Scientist: The target is a NadR/Ttd14 AAA domain-containing protein from Legionellales: MRRYNANHCFVLTGAMGAGKSTILREMGRLGITVVDEPARQILAEQRSIEGEGLPEKNEKLFSELLLSRAIFQYHQMIPMKTPVLFDRGIPDNMAYAEWFGLNVRVAERAAKTFRYHPKTFFLSGWKDIYVNDSERKMTFEQACQFGEMIKKIYQKLGYEIVTVPVGSPISRARFIVQSIFDLVLFENNKK

The starting design is a minibinder of 84 residues: MEETPEERRERATILAFVLFFRVMRPRDRFPDVSNEEIRRVVERLAESLVDNGEDDAIIRLIESGDEEYIVDFILDFLKEEDDE

A model of the two together, with the target as the first chain:
């Protein structure tokens, strides 16, 4: 079976409402190539055409649209010569499928096929900054449960979890960028 | 909201790392520079950005994608810092 290894592509994932969007916005402003998670795009697109691919209408279709977009985004970044940071990865699609009680087999096959850098950045749930999204009505405890499901999925797939320390958005962004720099520098020494 | 001095240093440090990301893949641009020296250059560039406040110029340089110009900038920066 063909397998892709995009070792310049890193994933930032974690609990819902853990401050991920603020960190990624800062990193994007500072010149890091960031690939936005597909969920927001899919929601906006489907709503604009009164589509059925929304979690409240057809969970299975929504899940399939998310996965298809995530694979497309992955392929778009293969030719990039600089580090790329994904706002969630294809393994997160397995978590979505499990959360909706859907069959995960296709998402799992995709997650085994389209591989990122072996180290995955993870944001734990953090009650002091947790904010409910009107699009995703989760309690803090449910958001933490979702995050733990994601972590276990990545570990089962062979990724090493790198937990981002709590702190200001900019200090967390610096931790991620410095970690990527150190990894790139180390890997270049192996040539 | 006011940026604290520590937050300013963090932003400057990120910008220095990102500048190197644009050119590190073709390491032959810096064949005589060790990884330790590259780390020191990142630290010195970050300190210079904090002192001089040139973040917007560095962001524009990063966005240009002009690898040759970025290499020249890094080499000139290193030369200017050493000529004191």
């Amino acid at each position: 079976m063909r397998r892709y290894n995009a070792n310049h592509c890193f994933v930032l994932t974690g609990a819902m409402g853990a401050g991920k969007s603020t960190i990624l916005r800062e990193m994007g402003r500072l010149g890091i190539t960031v690939v936005d998670e597909p969920a927001r795009q899919i929601l906006a697109e489907q709503r604009s055409i009164e589509g059925e691919g929304l979690p409240e209408k057809n969970e299975k279709l929504f899940s399939e649209l998310l996965l298809s977009r995530a694979i497309f985004q992955y392929h778009q970044m293969i030719p990039m010569k600089t580090p790329v940071l994904f706002d969630r990865g294809i393994p997160d699609n397995m978590a979505y499928a499990e959360w909706f009680g859907l069959n995960v087999r296709v998402a799992e096959r995709a997650a085994k096929t389209f591989r990122y850098h072996p180290k995955t950045f993870f944001l734990s749930g953090w009650k002091d900054i947790y904010v409910n999204d009107s699009e995703r009505k989760m309690t803090f405890e449910q958001a933490c449960q979702f995050g733990e499901m994601i972590k276990k999925i990545y570990q089962k797939l062979g990724y090493e979890i790198v937990t981002v320390p709590v702190g200001s958005p900019i200090s967390r962004a610096r931790f991620i960028v410095q970690s990527i720099f150190d990894l790139v520098l180390f890997e270049n020494n192996k040539k | 909201m006011e940026e604290t001095p520590e937050e300013r240093r963090e932003r400057a440090t990120i910008l220095a790392f990102v500048l190197f990301f644009r050119v590190m893949r073709p390491r032959d641009r810096f064949p005589d520079v060790s990884n330790e020296e590259i780390r020191r250059v990142v630290e010195r560039l970050a300190e210079s950005l904090v002192d001089n406040g040139e973040d917007d110029a560095i962001i524009r340089l990063i966005e240009s994608g002009d690898e040759e110009y970025i290499v020249d900038f890094i080499l000139d920066f290193l030369k200017e810092e050493d000529d004191e």

How does it sit on the target?

Colleague: Its first helix lies across a largely hydrophobic surface that includes target Leu30, Ile32, Ile170, Val177 and Phe181. Binder Glu10 forms a salt bridge with target Arg174, and Arg39, on the binder's second helix, forms another with target Asp182. All structures and effects here come from comparing computed models, with nothing measured.

Scientist: Besides its salt bridge, binder Glu10 rests against target Ile170, Ser171 and Arg174. What does Glu10 to Asp do?

Colleague: Predicted binding is improved, so this variant becomes the reference, the design that further swaps are made on and compared with. Asp10 keeps the same partners and the salt bridge, while binder Val42 loses touch with target Phe181. The shorter acid may hold its charge beside Arg174 with less flexibility.

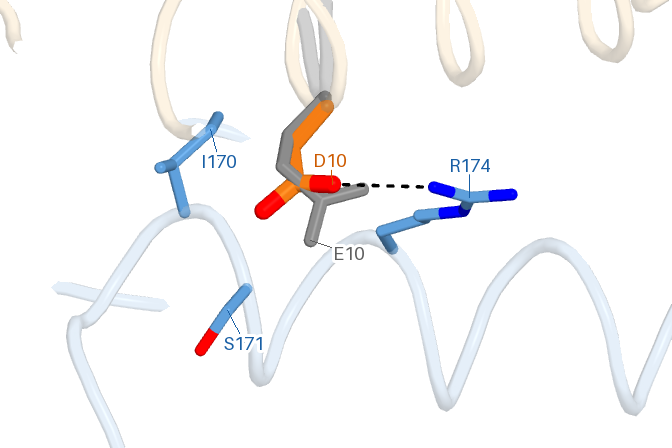
Glu10 to Asp, with the old side chain in gray, the new one in orange, and target Ile170, Ser171 and Arg174 in blue. Each close-up shows one of several predicted models, with close polar atoms joined by dashes; the text counts only contacts that most of the models share.

Scientist: Binder Pro31 sits in a loop with no lasting target contact. What about Pro31 to Glu?

Colleague: It comes out behind in the prediction. Glu31 finds no steady partner either, although contacts shift elsewhere, with binder Phe21 trading target Val177 for Val184. No direct contact explains the result.

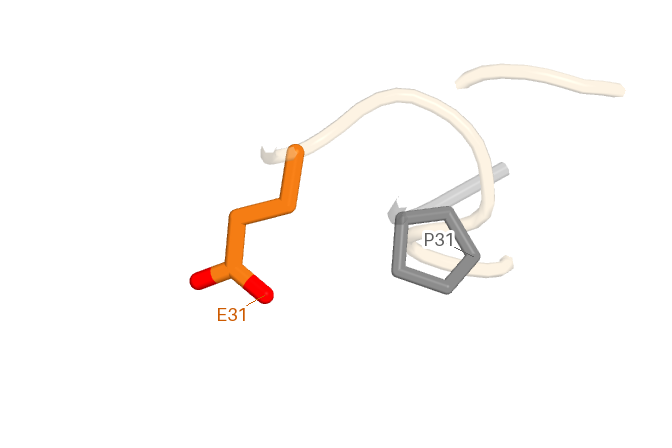
Pro31 to Glu, with the old binder laid onto the new pose and no target residue close enough to draw.

Scientist: Ile59, on the binder's third helix, only grazes target Arg29 and Leu30. How does Ile59 to Gln fare?

Colleague: The variant ranks worse. Gln59 settles against Leu30, so closer contact is no guarantee of a gain. A polar amide may suit that leucine, or the binder's own packing, less well than isoleucine does.

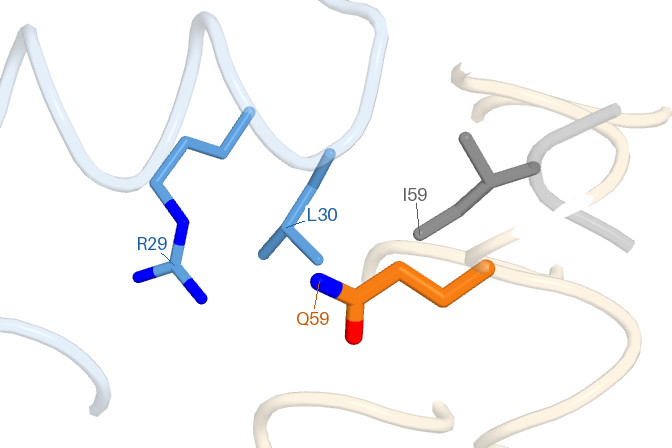
Ile59 to Gln beside target Arg29 and Leu30.

Scientist: On the first helix, binder Ile14 nestles among target Leu30, Ile170, Ala173, Arg174 and Val177. What happens with Ile14 to Gln?

Colleague: Predicted binding is greatly reduced. The binder adopts a different pose, in which Gln14 hydrogen-bonds to target Arg29 and retains only Arg174 of its old partners. That mostly nonpolar patch probably offers an amide little in exchange for the water it would give up.

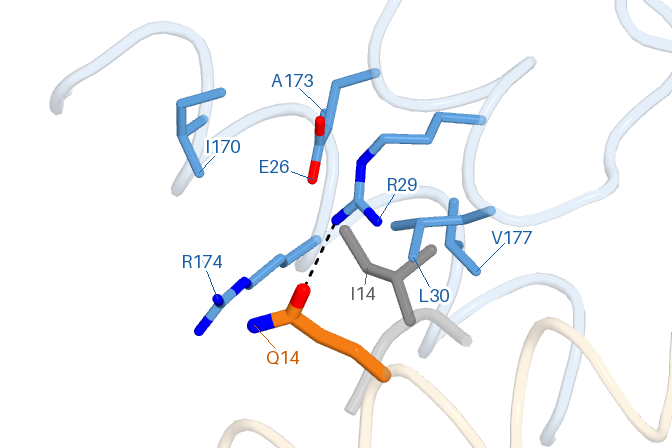
Ile14 to Gln among target Glu26, Arg29, Leu30, Ile170, Ala173, Arg174 and Val177.

Scientist: Binder Arg11, on the same helix, lies against target Leu30 and Ile170. And Arg11 to Lys?

Colleague: That swap is predicted to weaken binding. Lys11 keeps both contacts, but its positive charge sits near target Arg29. Repulsion may contribute, as may the loss of arginine's reach and broad guanidinium group.

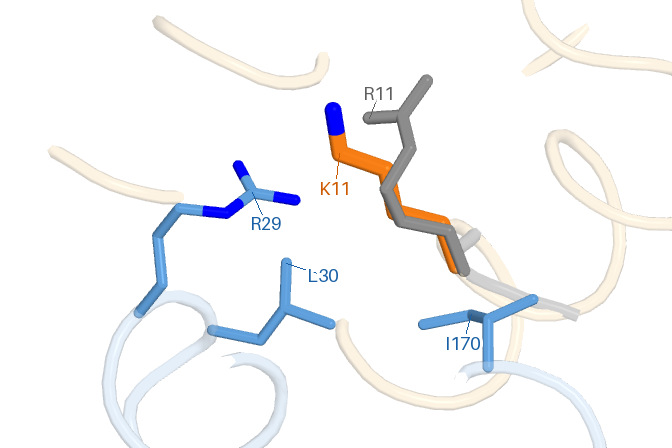
Arg11 to Lys with target Arg29, Leu30 and Ile170.

Scientist: A helical turn along, binder Leu15 also touches target Leu30. What comes of Leu15 to Trp?

Colleague: It ranks worse than the reference. Trp15 still meets Leu30 and gains no other partner. I suspect the large, rigid ring fits this spot less comfortably than leucine.

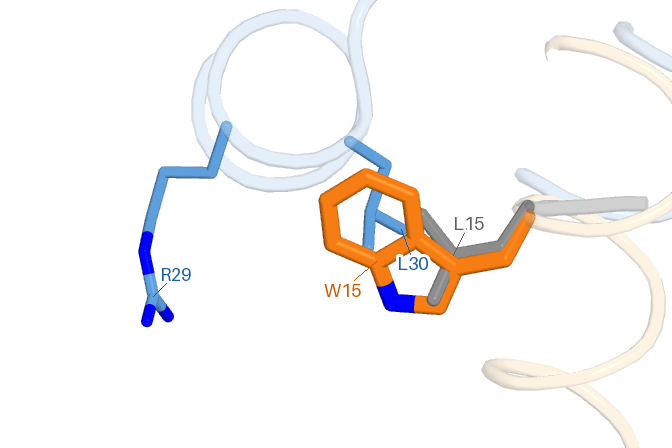
Leu15 to Trp near target Arg29 and Leu30.

Scientist: Back at binder Arg11, against target Leu30 and Ile170, how does Arg11 to Gln compare?

Colleague: Predicted binding is reduced. Gln11 preserves that packing and even adds a hydrogen bond to target Arg29. Since glutamine is neutral, repulsion cannot explain both swaps here. More likely arginine's length or head group supplies something that neither replacement does.

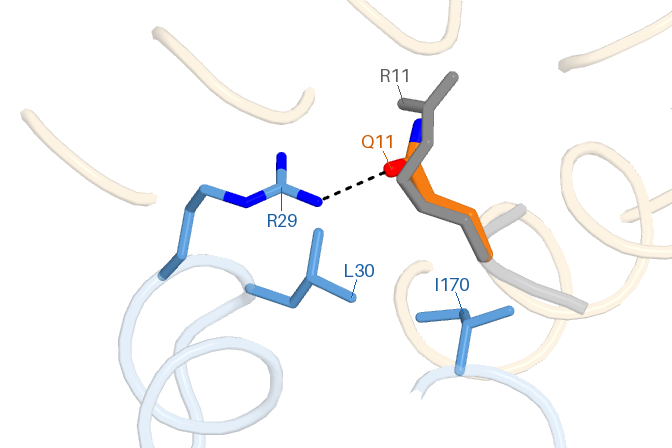
Arg11 to Gln with target Arg29, Leu30 and Ile170.

Scientist: Binder Ile62, on the third helix, just brushes target Leu30 and Gly31. What does Ile62 to Val give?

Colleague: The prediction puts it behind. Val62 remains at the fringe, while binder Phe21 loses contact with target Ile32 and Val177. Removing a little bulk may alter how the binder's helices support the binding face.

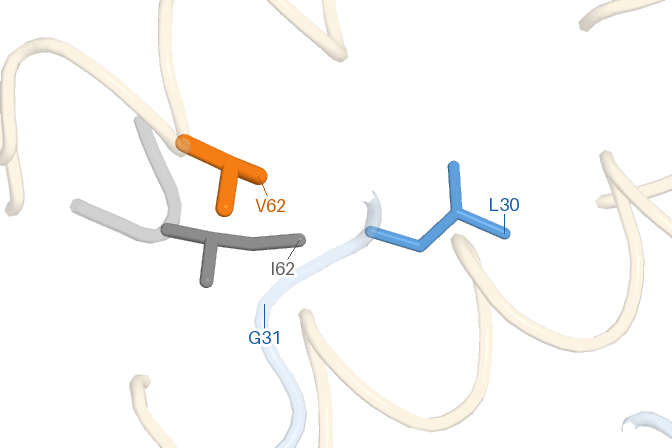
Ile62 to Val near target Leu30 and Gly31.

Scientist: Returning to binder Leu15 and its contact with target Leu30, what about Leu15 to Tyr?

Colleague: This variant ranks far worse. Tyr15 still touches Leu30, and binder Phe21 slips away from target Val177. Together with the tryptophan result, that suggests aromatic rings fit poorly here, though the contacts don't explain why tyrosine costs so much.

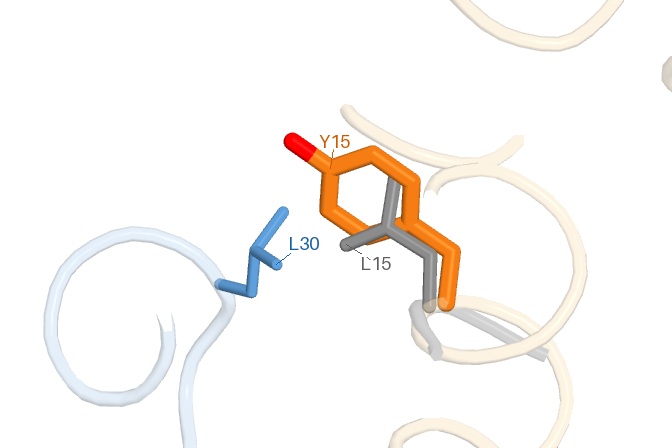
Leu15 to Tyr beside target Leu30.

Scientist: In the reference, Asn35 on the binder's second helix leans on target Phe186. How does Asn35 to His do?

Colleague: It is predicted to weaken binding. His35 lies against target Leu185 instead, and binder Phe21 loses target Ile32 and Val177 while picking up Val184. The ring may nudge the binder out of its seat on the hydrophobic surface.

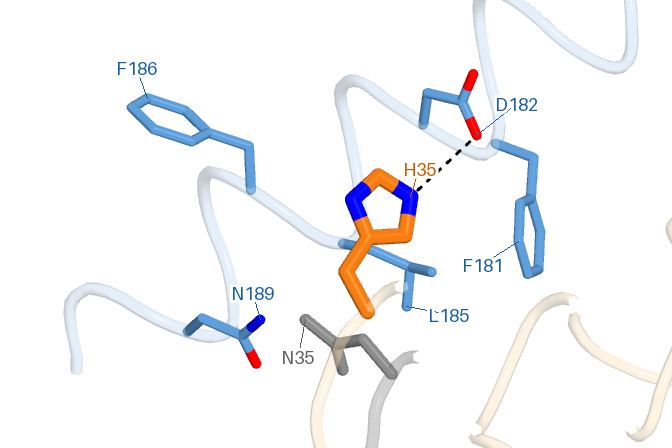
Asn35 to His with target Phe181, Asp182, Leu185, Phe186 and Asn189.

Scientist: Binder Asp10 touches target Ile170 and Ser171 and pairs with Arg174. What follows from Asp10 to Trp?

Colleague: It comes out far behind in the prediction. The binder cannot be placed reliably, so there are no new contacts to trust. Losing the salt bridge and adding a bulky ring could both matter, and this swap cannot separate them.

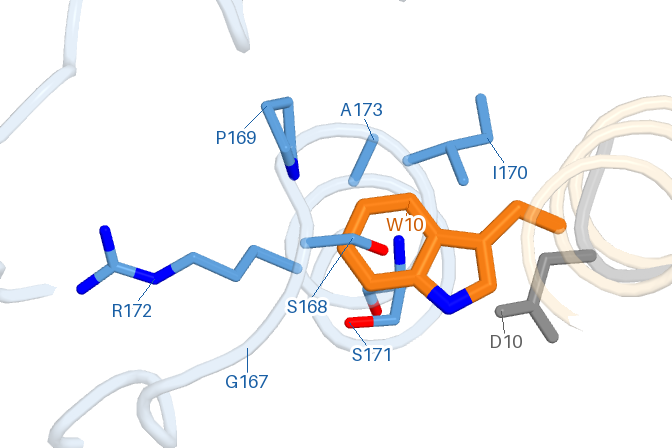
Asp10 to Trp, with the variant laid onto the earlier design's pose beside target Gly167 through Ala173.

Scientist: Binder Phe21, late in the first helix, is surrounded by target Ile32, Pro83, Val177, Ile180 and Phe181. What about Phe21 to Trp?

Colleague: Predicted binding is reduced. Trp21 reaches the same residues, so the contacts alone give no reason. Perhaps phenylalanine already fills the hollow and the larger indole matches its shape less well.

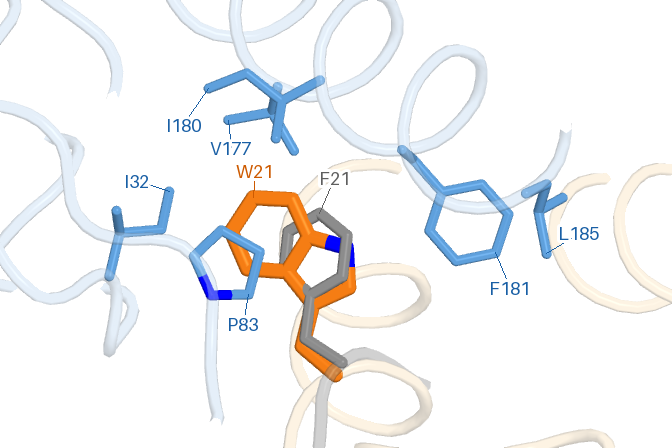
Phe21 to Trp among target Ile32, Pro83, Val177, Ile180, Phe181 and Leu185.

Scientist: Binder Arg39 makes the salt bridge to target Asp182. What is the effect of Arg39 to Glu?

Colleague: The variant ranks worse. Glu39 puts a negative charge near Asp182, and binder Phe20 and Phe21 lose some of their packing on the target. Turning attraction into repulsion is the likely cause.

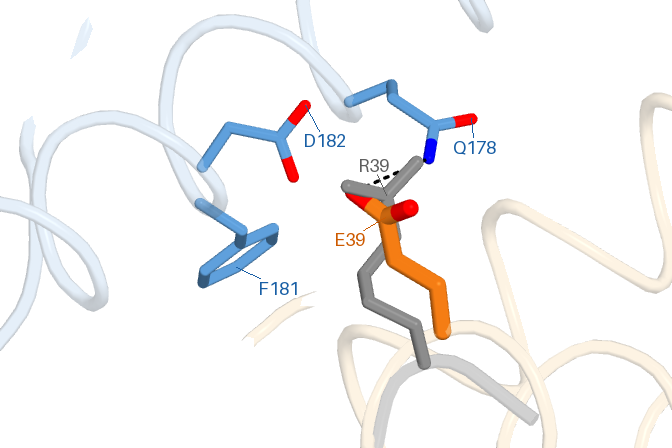
Arg39 to Glu with target Gln178, Phe181 and Asp182.

Scientist: Binder Phe17, on the first helix, covers target Val177, Gln178 and Phe181. How does Phe17 to Met fare?

Colleague: The swap is predicted to strengthen binding, and this variant, which also carries Asp10, becomes the reference. Met17 keeps the same partners. Binder Val42 regains target Phe181, while Asp10 lets go of target Ser171. A flexible hydrophobic chain may mould to the target helix better than a rigid ring.

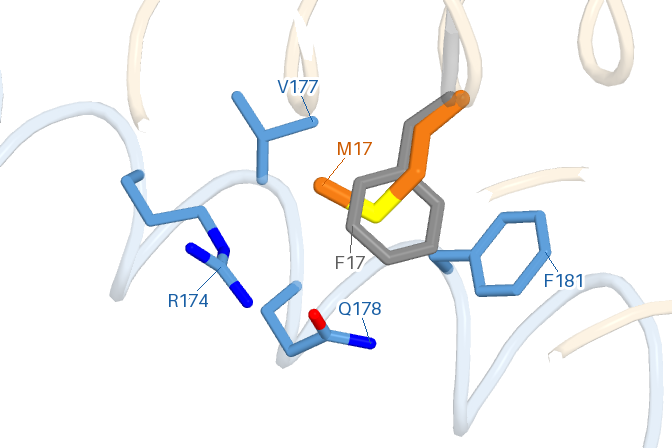
Phe17 to Met against target Arg174, Val177, Gln178 and Phe181.

Scientist: Binder Ser34 is a loop residue without a consistent target partner. What does Ser34 to Thr do?

Colleague: Predicted binding is essentially unchanged, so the reference keeps serine. Thr34 makes no lasting contact either, and its extra methyl group presumably has little to act on.

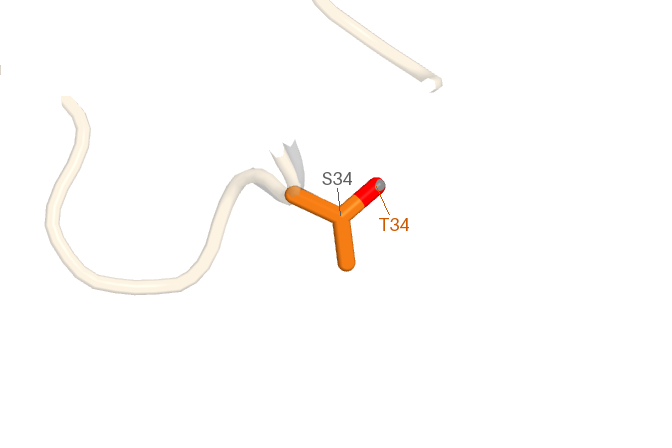
Ser34 to Thr, with no target residue near enough to draw.

Scientist: Binder Pro31 still has no steady hold on the target. What happens with Pro31 to Glu now that Met17 is present?

Colleague: It ranks about level with the reference and is not carried forward. Glu31 again has no stable partner, while binder Asp10 loses target Ile170 and binder Met24 loses target Lys81. The earlier setback may have depended on the surrounding design, but glutamate helps in neither setting.

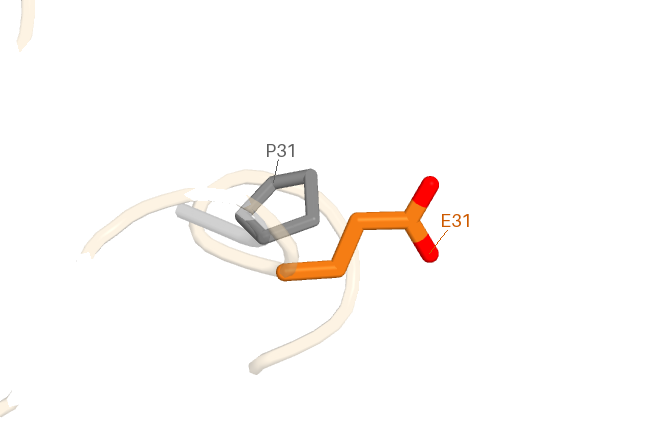
Pro31 to Glu, with no target residue within drawing range.

Scientist: Which design is best overall?

Colleague: The one combining Glu10 to Asp with Phe17 to Met. It ranks far better than the start, and its interface is predicted with confidence: MEETPEERRDRATILAMVLFFRVMRPRDRFPDVSNEEIRRVVERLAESLVDNGEDDAIIRLIESGDEEYIVDFILDFLKEEDDE

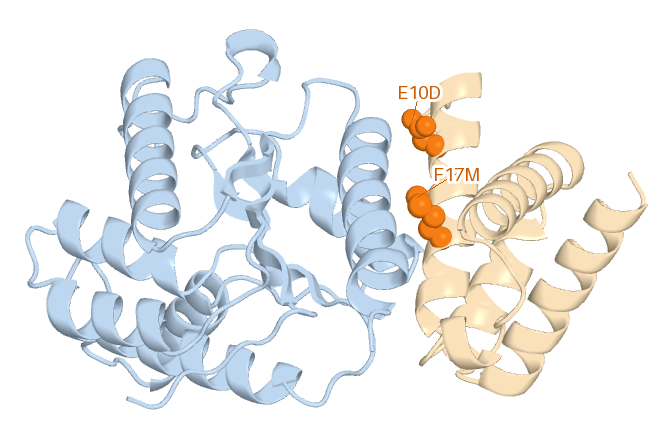
The whole final complex, with the target in pale blue, the binder in pale orange, and binder Asp10 and Met17 as orange spheres.

Scientist: So what does this target want from a binder?

Colleague: The predictions favor a helix with a closely fitted hydrophobic face. On the binder, that means isoleucine at 14 between target Leu30, Ile170 and Val177, and leucine at 15 against Leu30. It also means methionine at 17 along target Val177, Gln178 and Phe181, and phenylalanine at 21 in the hollow lined by target Ile32, Pro83 and Ile180.

Around that face, they favor complementary charges: a short acid at binder position 10 for target Arg174, and arginine at 39 for target Asp182. Arginine is also preferred at 11, where it forms a salt bridge with target Glu26 in the final model.

They argue against a polar amide at binder position 14, larger rings at 10, 15 or 21, and an acid facing target Asp182. Even at the margins, binder Asn35, Ile59 and Ile62 are preferred to the replacements tried, while the loop swaps at 31 and 34 bring no predicted gain.